# Fitting a nanobody to the strands and loops of a subtilisin inhibitor domain

A surface built from β-strands and their neighbouring loops asks two things of a binder. Exposed nonpolar side chains need cover of the right shape, while nearby hydroxyl, charged and backbone groups need partners to replace the water they lose. Here a 115-residue nanobody (VHH) faces such a site on a subtilisin inhibitor domain-containing protein from Actinomycetes.

Target sequence: MIAMAAPAHADTSITLSLRDEAGQGPSVTLECSPPGGTHPHAESACRTLTAVHGDFGKLPTKQRLCPMIYAPVTATALGHWHARPVVFHQTYPNRCVASAQTANVFDF

Starting nanobody: QVQLQESGGGLVQAGGSLRLSCAASGSISSISLVTWYRQAPGKQREWVATMLPDGSAEYASSVEGRFTLSRDNAKNTVYLQMNSLKPEDTAVYYCNLEDPPRDYWGQGTQVTVSS

Predicted structure:
């Protein structure tokens, strides 16, 4: 059996935020390789992002019926996917849509 | 640790101009994002404008065409040029810096537009 030391910290570290029009809302950190940070669904978020090579703009849309409530949120991801900088900034009509259109990566 | 200092506020007559500064001290990543908010007395704080890391900018519809963001990377400073000011623009203006994994707020600068 070969025991390999894991890296001291993740290869990928991205801060995700949701902000309303007043600048209020939650932030989490997402680490990948290994999955971690404060994201409540780090393992699935990392798998999803790995499938699109860390490109938030290519995240698949989940089929979900969302309420037609206009409560806009801005989803922001700032950090690094390996050595590549990540900058994602997109406003959605509500939190349900933000989650659905980012494959639940912004579900926190 | 990063500290933000807003400056450039003051009293101006309607139709006038002011330039606000948001200066950051300390080490800032190249992927940081700067947003201006404002809060008028008795109202909720509202979004005004955002400077993206690539230098592009977004504006609230109430200020688009009158306000312009710019950046001086050597000084770690974002400017908000406010032209054609109206009494409705009277507020405390705050800058917010998202510099992962943290965000920072300044203490605000007062802008007062008299008729």
């Amino acid at each position: 059996m070969i025991a390999m030391a894991a890296p001291a910290h993740a290869d990928t570290s991205i801060t995700l935020s949701l902000r309303d029009e007043a600048g209020q809302g939650p932030s989490v950190t997402l680490e990948c390789s290994p999955p971690g940070g404060t994201h409540p669904h780090a393992e699935s978020a990392c798998r999803t992002l790995t499938a699109v090579h860390g490109d938030f703009g290519k995240l698949p849309t989940k089929q979900r019926l969302c309420p037609m409530i206009y409560a806009p949120v801005t989803a922001t991801a700032l950090g690094h996917w390996h050595a590549r900088p990540v900058v994602f900034h997109q406003t959605y009509p509500n939190r349900c849509v933000a989650s659905a259109q980012t494959a639940n990566v912004f579900d926190f | 640790q990063v500290q933000l200092q807003e400056s450039g506020g003051g009293l101006v007559q309607a139709g006038g101009s002011l330039r606000l500064s948001c200066a950051a001290s300390g080490s800032i990543s190249s992927i940081s994002l700067v947003t201006w908010y404002r809060q008028a007395p008795g109202k909720q704080r509202e979004w005004v404008a955002t400077m993206l890391p690539d230098g592009s900018a977004e504006y609230a519809s109430s200020v688009e065409g009158r306000f312009t963001l710019s950046r001086d990377n050597a000084k770690n400073t974002v400017y908000l040029q406010m032209n054609s000011l109206k009494p409705e623009d009277t507020a405390v203006y705050y800058c917010n810096l998202e510099d992962p994994p943290r965000d920072y707020w300044g203490q605000g600068t007062q802008v007062t537009v008299s008729s």

All structures and outcomes here are computed, and no affinity is measured. Numbering runs sequentially along each chain, without an antibody numbering scheme.

At the start, the nanobody's CDR loops meet a patch formed by target L78, V87 and H89, and reach target S17. Its framework lies along the target's E21–G23 loop. Each round applies script-chosen edits to the template, meaning the best design so far. Edits always refer to the nanobody.

## Round 1: I31L and L33V

In CDR1, I31 rests against target L78, G79 and V87, and L33 against target L78 and H89. The bottom line on I31L with L33V is improved predicted binding, and this variant becomes the template.

L31 now lies against target G79 and P85, while the shorter V33 keeps only L78. The pair may fit the patch more comfortably while staying nonpolar, though neither edit can be credited alone.

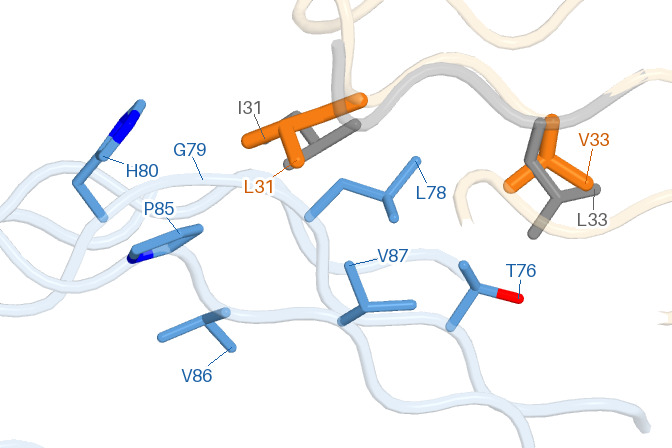
I31L and L33V near target L78, G79, P85 and V87, with old side chains gray, new ones orange and target residues blue. Only one of the repeated predictions is pictured each time, with dashes for its possible hydrogen bonds; a bond that most other predictions lack is treated as absent in the text.

## Round 2: S29H and D99E

Neither S29 in CDR1 nor D99 in CDR3 holds a steady contact with the target. The computed effect of S29H and D99E on binding is a large reduction.

The new side chains also stay clear. Elsewhere, nanobody T50 gains target H89, P53 gains target L78, and E98 forms a salt bridge with target R19. These gains do not explain the loss.

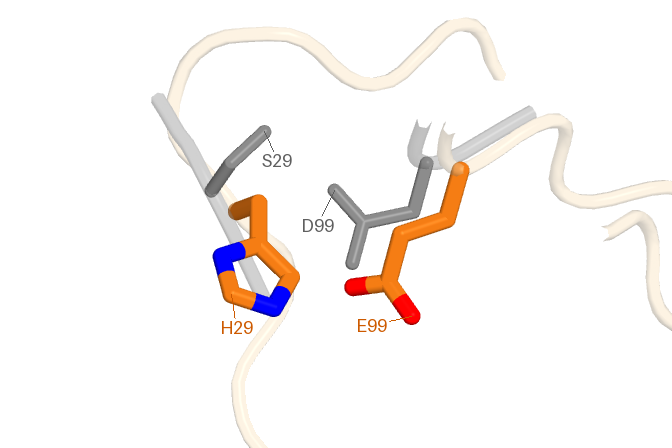
S29H and D99E, with no target residue close enough to draw.

## Round 3: P101G and D103E

In CDR3, P101 grazes target T15 and T29, and D103 forms a salt bridge with target R19. Together, P101G and D103E sharply lower predicted affinity.

The variant cannot be placed reliably on the target. Glycine loosens a backbone and glutamate lengthens a carboxylate's reach, so either could unsettle the loop.

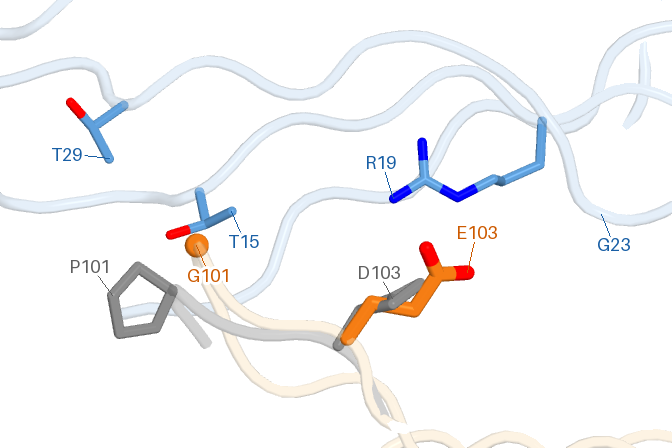
P101G and D103E overlaid on the template's pose, near target T15, R19 and T29.

## Round 4: L31R and E58Q

L31 covers target G79 and P85, while E58 in CDR2 only brushes target H89. The L31R/E58Q variant's modelled binding is far weaker than the template's.

No dependable binding geometry emerges. Arginine plausibly suits a small nonpolar surface poorly, although the charge removed at 58 may also matter.

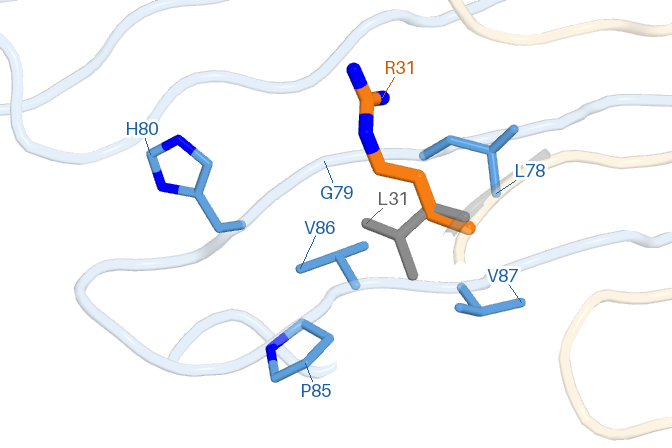
L31R near target L78, G79, P85 and V87.

## Round 5: D99E and P101G

D99 has no lasting target contact, and P101 sits lightly by target T15 and T29. The calculations indicate that D99E with P101G favors complex formation, and both edits join the template.

The G101 backbone hydrogen-bonds to target T15, E99 grazes target L78, and nanobody E98 gains a salt bridge with target R19. Removing proline's ring frees a backbone NH and permits new angles, which may let CDR3 settle against the strand. Each edit fared badly with a different partner, so context matters.

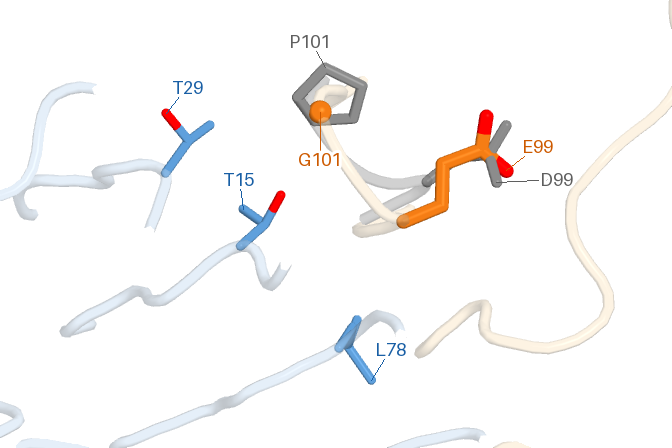
D99E and P101G near target T15, T29 and L78.

## Round 6: V33A and G101A

V33 leans on target L78, and the G101 backbone bonds to target T15. For V33A with G101A, the bottom line is much poorer predicted binding.

The complex becomes uncertain. Alanine offers L78 less cover at 33 and restricts the backbone at 101, and either could be costly.

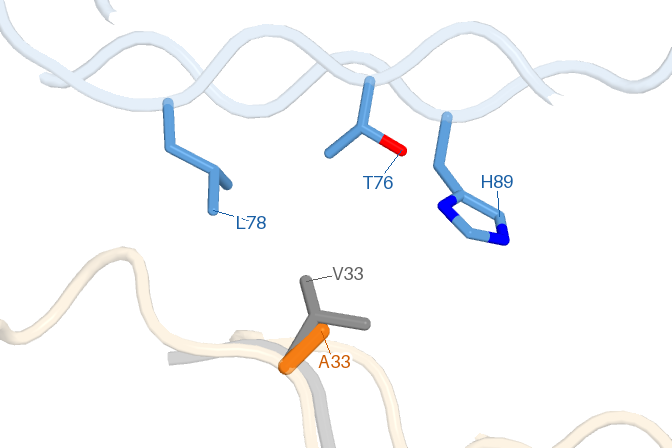
V33A overlaid on the template's pose, near target T76, L78 and H89.

## Round 7: S29H and A57T

S29 in CDR1 and A57 in CDR2 both lack steady target contacts. Judged against the template, the computed effect of S29H and A57T is about neutral, and neither is kept.

Both replacements remain off the interface, which probably explains the tolerance. S29H is therefore unlikely to account by itself for the loss in round 2.

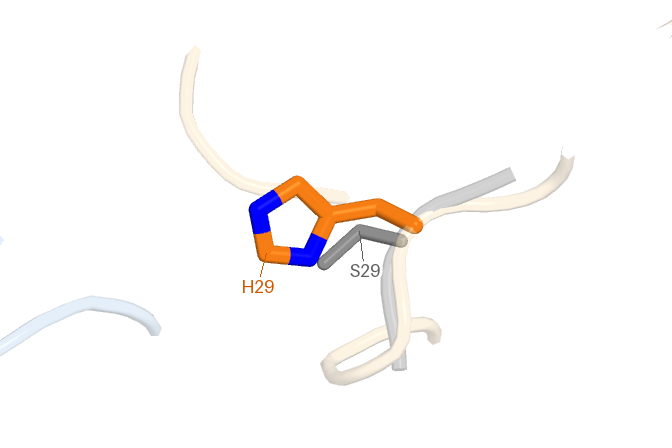
S29H, with no target residue near enough to show.

## Round 8: V33H and E58Q

V33 sits against target L78, and E58 lies at the fringe of target H89. Introducing V33H and E58Q greatly lowers predicted affinity.

No trustworthy pose results. A bulky, polar imidazole may fit badly beside L78, but E58Q also appeared in round 4 and could contribute to both losses.

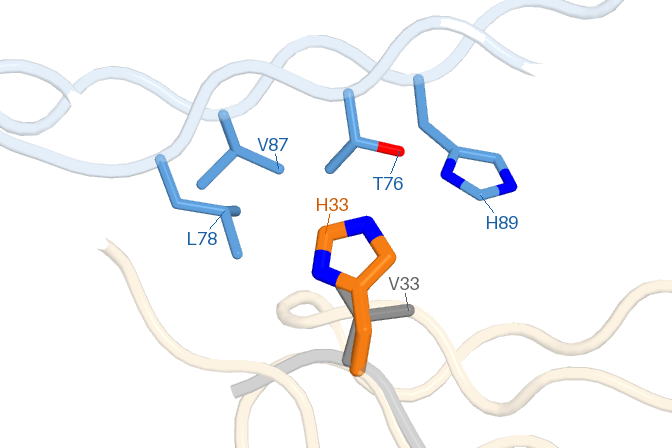
V33H overlaid on the template's pose, near target L78, V87 and H89.

## Round 9: P100G and G101S

In CDR3, P100 rests on target L78, next to the backbone bond between G101 and target T15. Modelled binding of the P100G/G101S variant falls far below the template's.

G100 merely skims target T15, and S101 skims target T15 and T29. Losing both the ring's cover of L78 and the hydrogen bond offers a likely explanation.

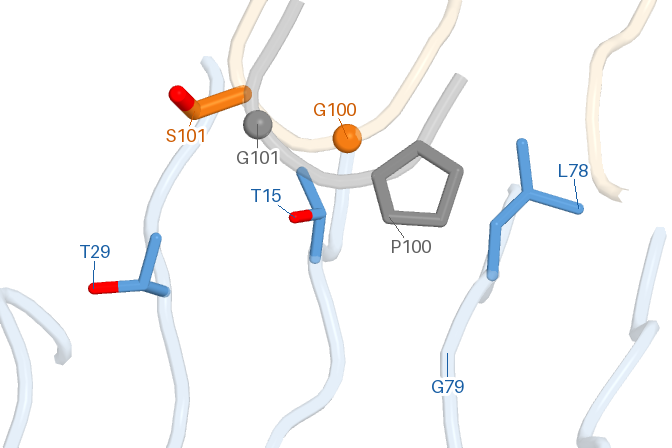
P100G and G101S near target T15, T29 and L78.

## Round 10: E98I and E99D

E98 hydrogen-bonds to target S17 and pairs with target R19, while E99 brushes target L78. In the calculations, E98I with E99D disfavors complex formation.

I98 makes only glancing contact with target S17, R19 and L78, and D99 with target T15 and L78. Isoleucine can supply neither a hydrogen bond nor a countercharge, a plausible cause, though the return to aspartate at 99 may add to it.

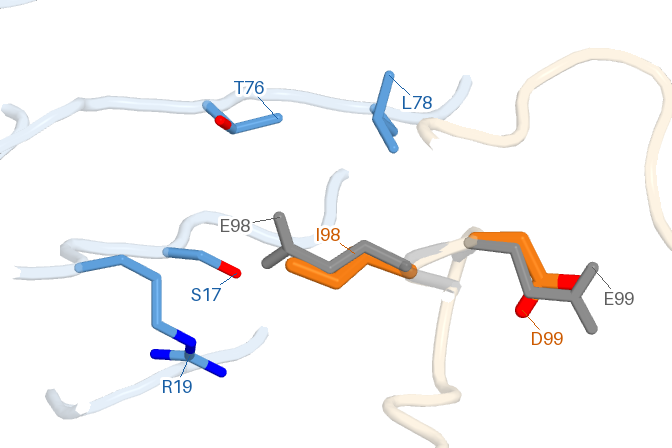
E98I and E99D near target S17, R19 and L78.

## Round 11: V33G and D103P

V33 contacts target L78, and D103 pairs with target R19. The prediction for V33G with D103P comes down to far poorer binding.

The variant's position is unresolved. The edits remove a nonpolar side chain and a charge partner at once, and proline may also distort the base of CDR3.

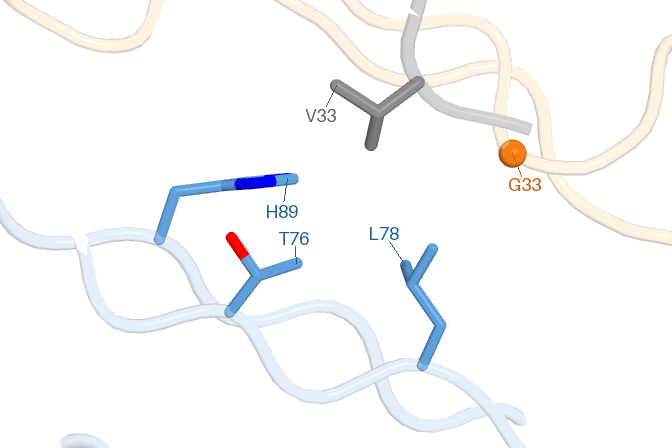
V33G near target T76, L78 and H89.

## Round 12: L52F and D103E

L52 in CDR2 lies against target H89, and D103 bridges to target R19. The computed effect of L52F and D103E is a steep drop in binding.

F52 still meets H89, and E103 keeps the salt bridge. Nanobody P53 gains target L78 and E58 closes on H89, but L31 loses target P85 and framework W105 loses target G23. The larger side chains may shift the whole binder. D103E has now accompanied two large losses, without being tested alone.

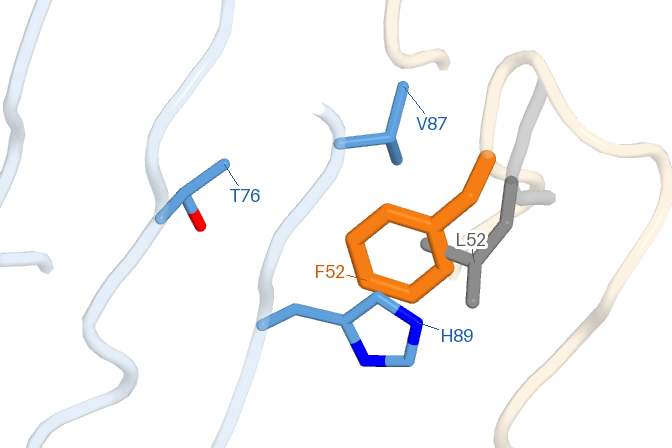
L52F near target T76, V87 and H89.

## Round 13: L31K and E99Y

L31 lies over target G79 and P85, and E99 just reaches target L78. Combining L31K with E99Y cuts predicted affinity severely.

No reliable complex is found. Lysine echoes the arginine of round 4, suggesting that position 31 resists long cationic side chains, although tyrosine could also crowd CDR3.

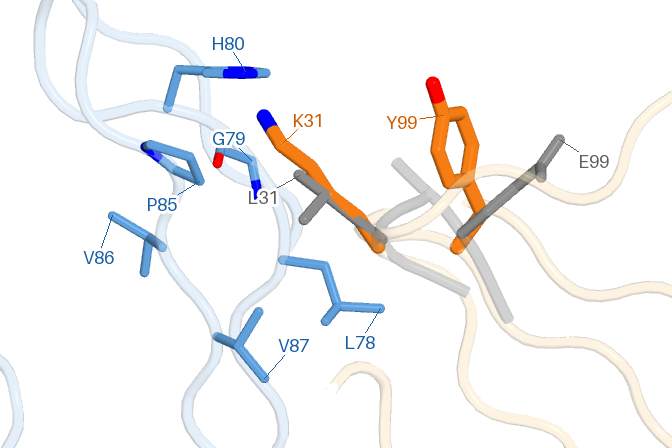
L31K and E99Y overlaid on the template's pose, near target L78, G79 and P85.

## Round 14: V33D and P53T

V33 covers target L78, and P53 in CDR2 covers target V87. The V33D/P53T variant is predicted to bind much more weakly than the template.

Its orientation remains in doubt. Both edits bring polar groups to aliphatic partners, and burying aspartate there would probably carry a heavy desolvation cost.

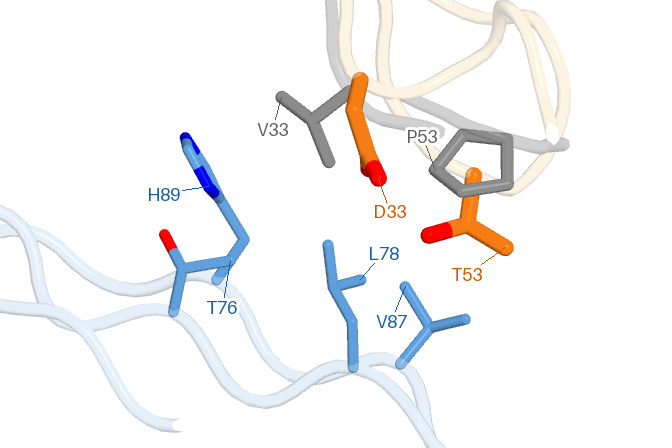
V33D and P53T overlaid on the template's pose, near target L78, V87 and H89.

## Round 15: L52P and P100V

L52 touches target H89, and P100 touches target L78. The calculations show L52P with P100V strongly disfavoring complex formation.

No convincing arrangement appears. Both positions stay nonpolar, so the cause may be loop shape, with proline's constraint added to CDR2 and removed from CDR3.

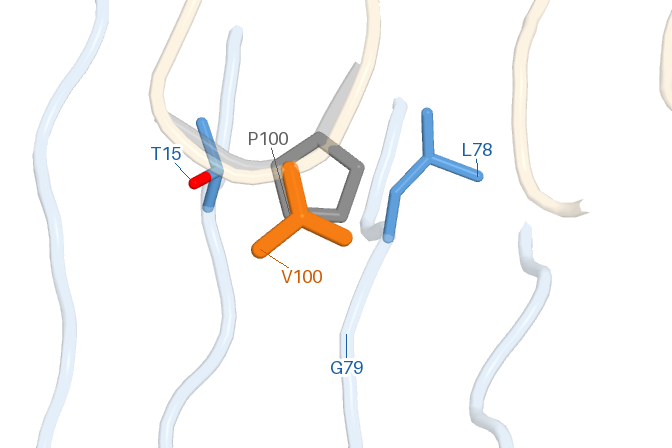
P100V near target T15, L78 and G79.

## Round 16: E98Y and G101Y

E98 engages target S17 and R19, and the G101 backbone engages target T15. The bottom line on E98Y and G101Y is markedly poorer predicted binding.

The nanobody adopts a different pose. Y98 lies against target T74, H89, Q90 and T91, hydrogen-bonding to T91 through both its backbone and side chain, and Y101 also rests on T91. These contacts apparently fail to replace the original polar network.

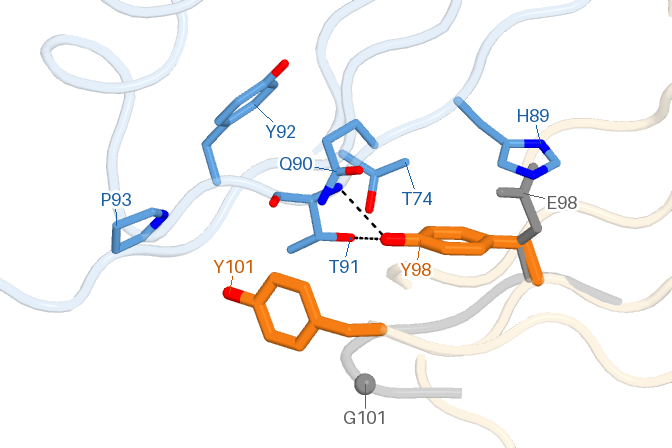
E98Y and G101Y near target T74, H89, Q90 and T91, with the template laid onto the variant's pose.

## Round 17: P100L and G101S

P100 sits on target L78, and G101 holds its backbone bond to target T15. Relative to the template, the modelled effect of P100L and G101S is a large reduction in binding.

L100 still covers L78 and S101 still bonds to T15, so the contacts leave this loss unexplained. Proline followed by glycine may favor a loop shape that other residues adopt only at a cost.

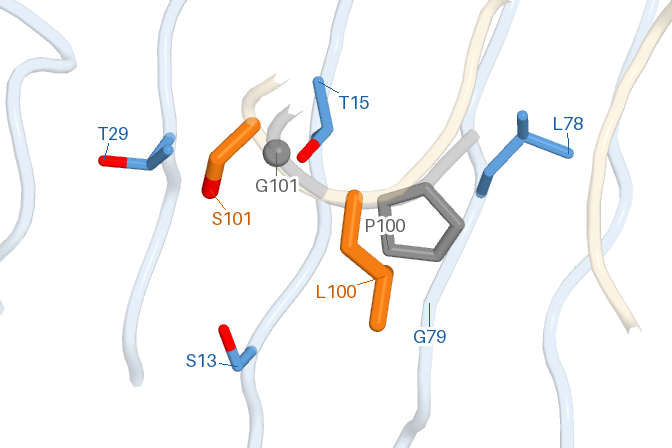
P100L and G101S near target T15, T29 and L78.

## Round 18: L31K and S56I

L31 meets target G79 and P85, while S56 in CDR2 has no steady target partner. L31K with S56I lowers predicted affinity drastically.

The pose is again indeterminate. Since S56 is off the interface and every variant with a cation at 31 fares badly, lysine is the likelier cause.

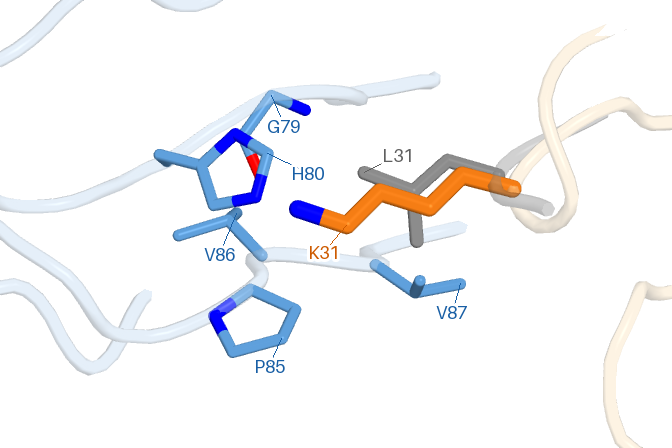
L31K overlaid on the template's pose, near target G79, P85 and V87.

## The final design

The best design is the template from round 5, carrying I31L, L33V, D99E and P101G. Its predicted binding is far better than the starting nanobody's, and its interface is modelled with confidence.

Final sequence: QVQLQESGGGLVQAGGSLRLSCAASGSISSLSVVTWYRQAPGKQREWVATMLPDGSAEYASSVEGRFTLSRDNAKNTVYLQMNSLKPEDTAVYYCNLEEPGRDYWGQGTQVTVSS

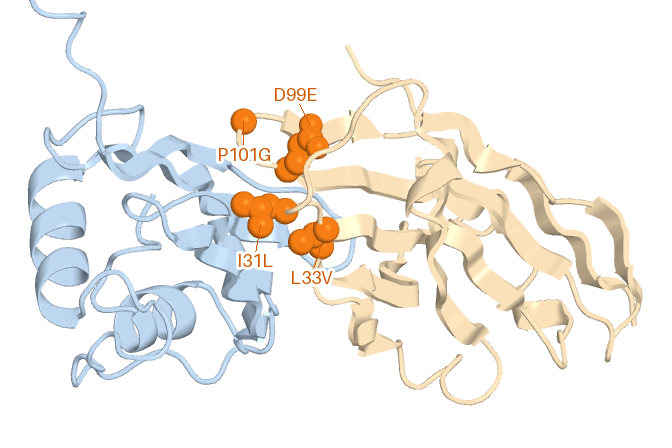
The final complex, with the target pale blue, the nanobody pale orange and side chains that differ from the start as orange spheres.

## What this target asks of a binder

The predictions favor moderately sized nonpolar side chains over the target's hydrophobic patch. Nanobody L31 covers target G79 and P85, V33 and P100 share target L78, P53 covers target V87, and L52 meets target H89.

On the polar side, they favor acidic E98 and D103 facing target R19, with E98 also bonding to target S17. G101 offers its backbone to target T15, in a loop that also carries E99. In the framework, Y37, R45, W47 and W105 hold the target's E21–G23 loop through packing and hydrogen bonds to its backbone, though no round edits them.

The predictions argue against cations at 31, tiny or polar residues at 33, loss of the carboxylate at 98, changes to L52 or D103, and replacement of the P100–G101 pair. Because every edit comes with a partner, these preferences remain inferences. Together they point to close shape matching and a well-set CDR3, since even variants that keep or add contacts can be predicted to bind much worse.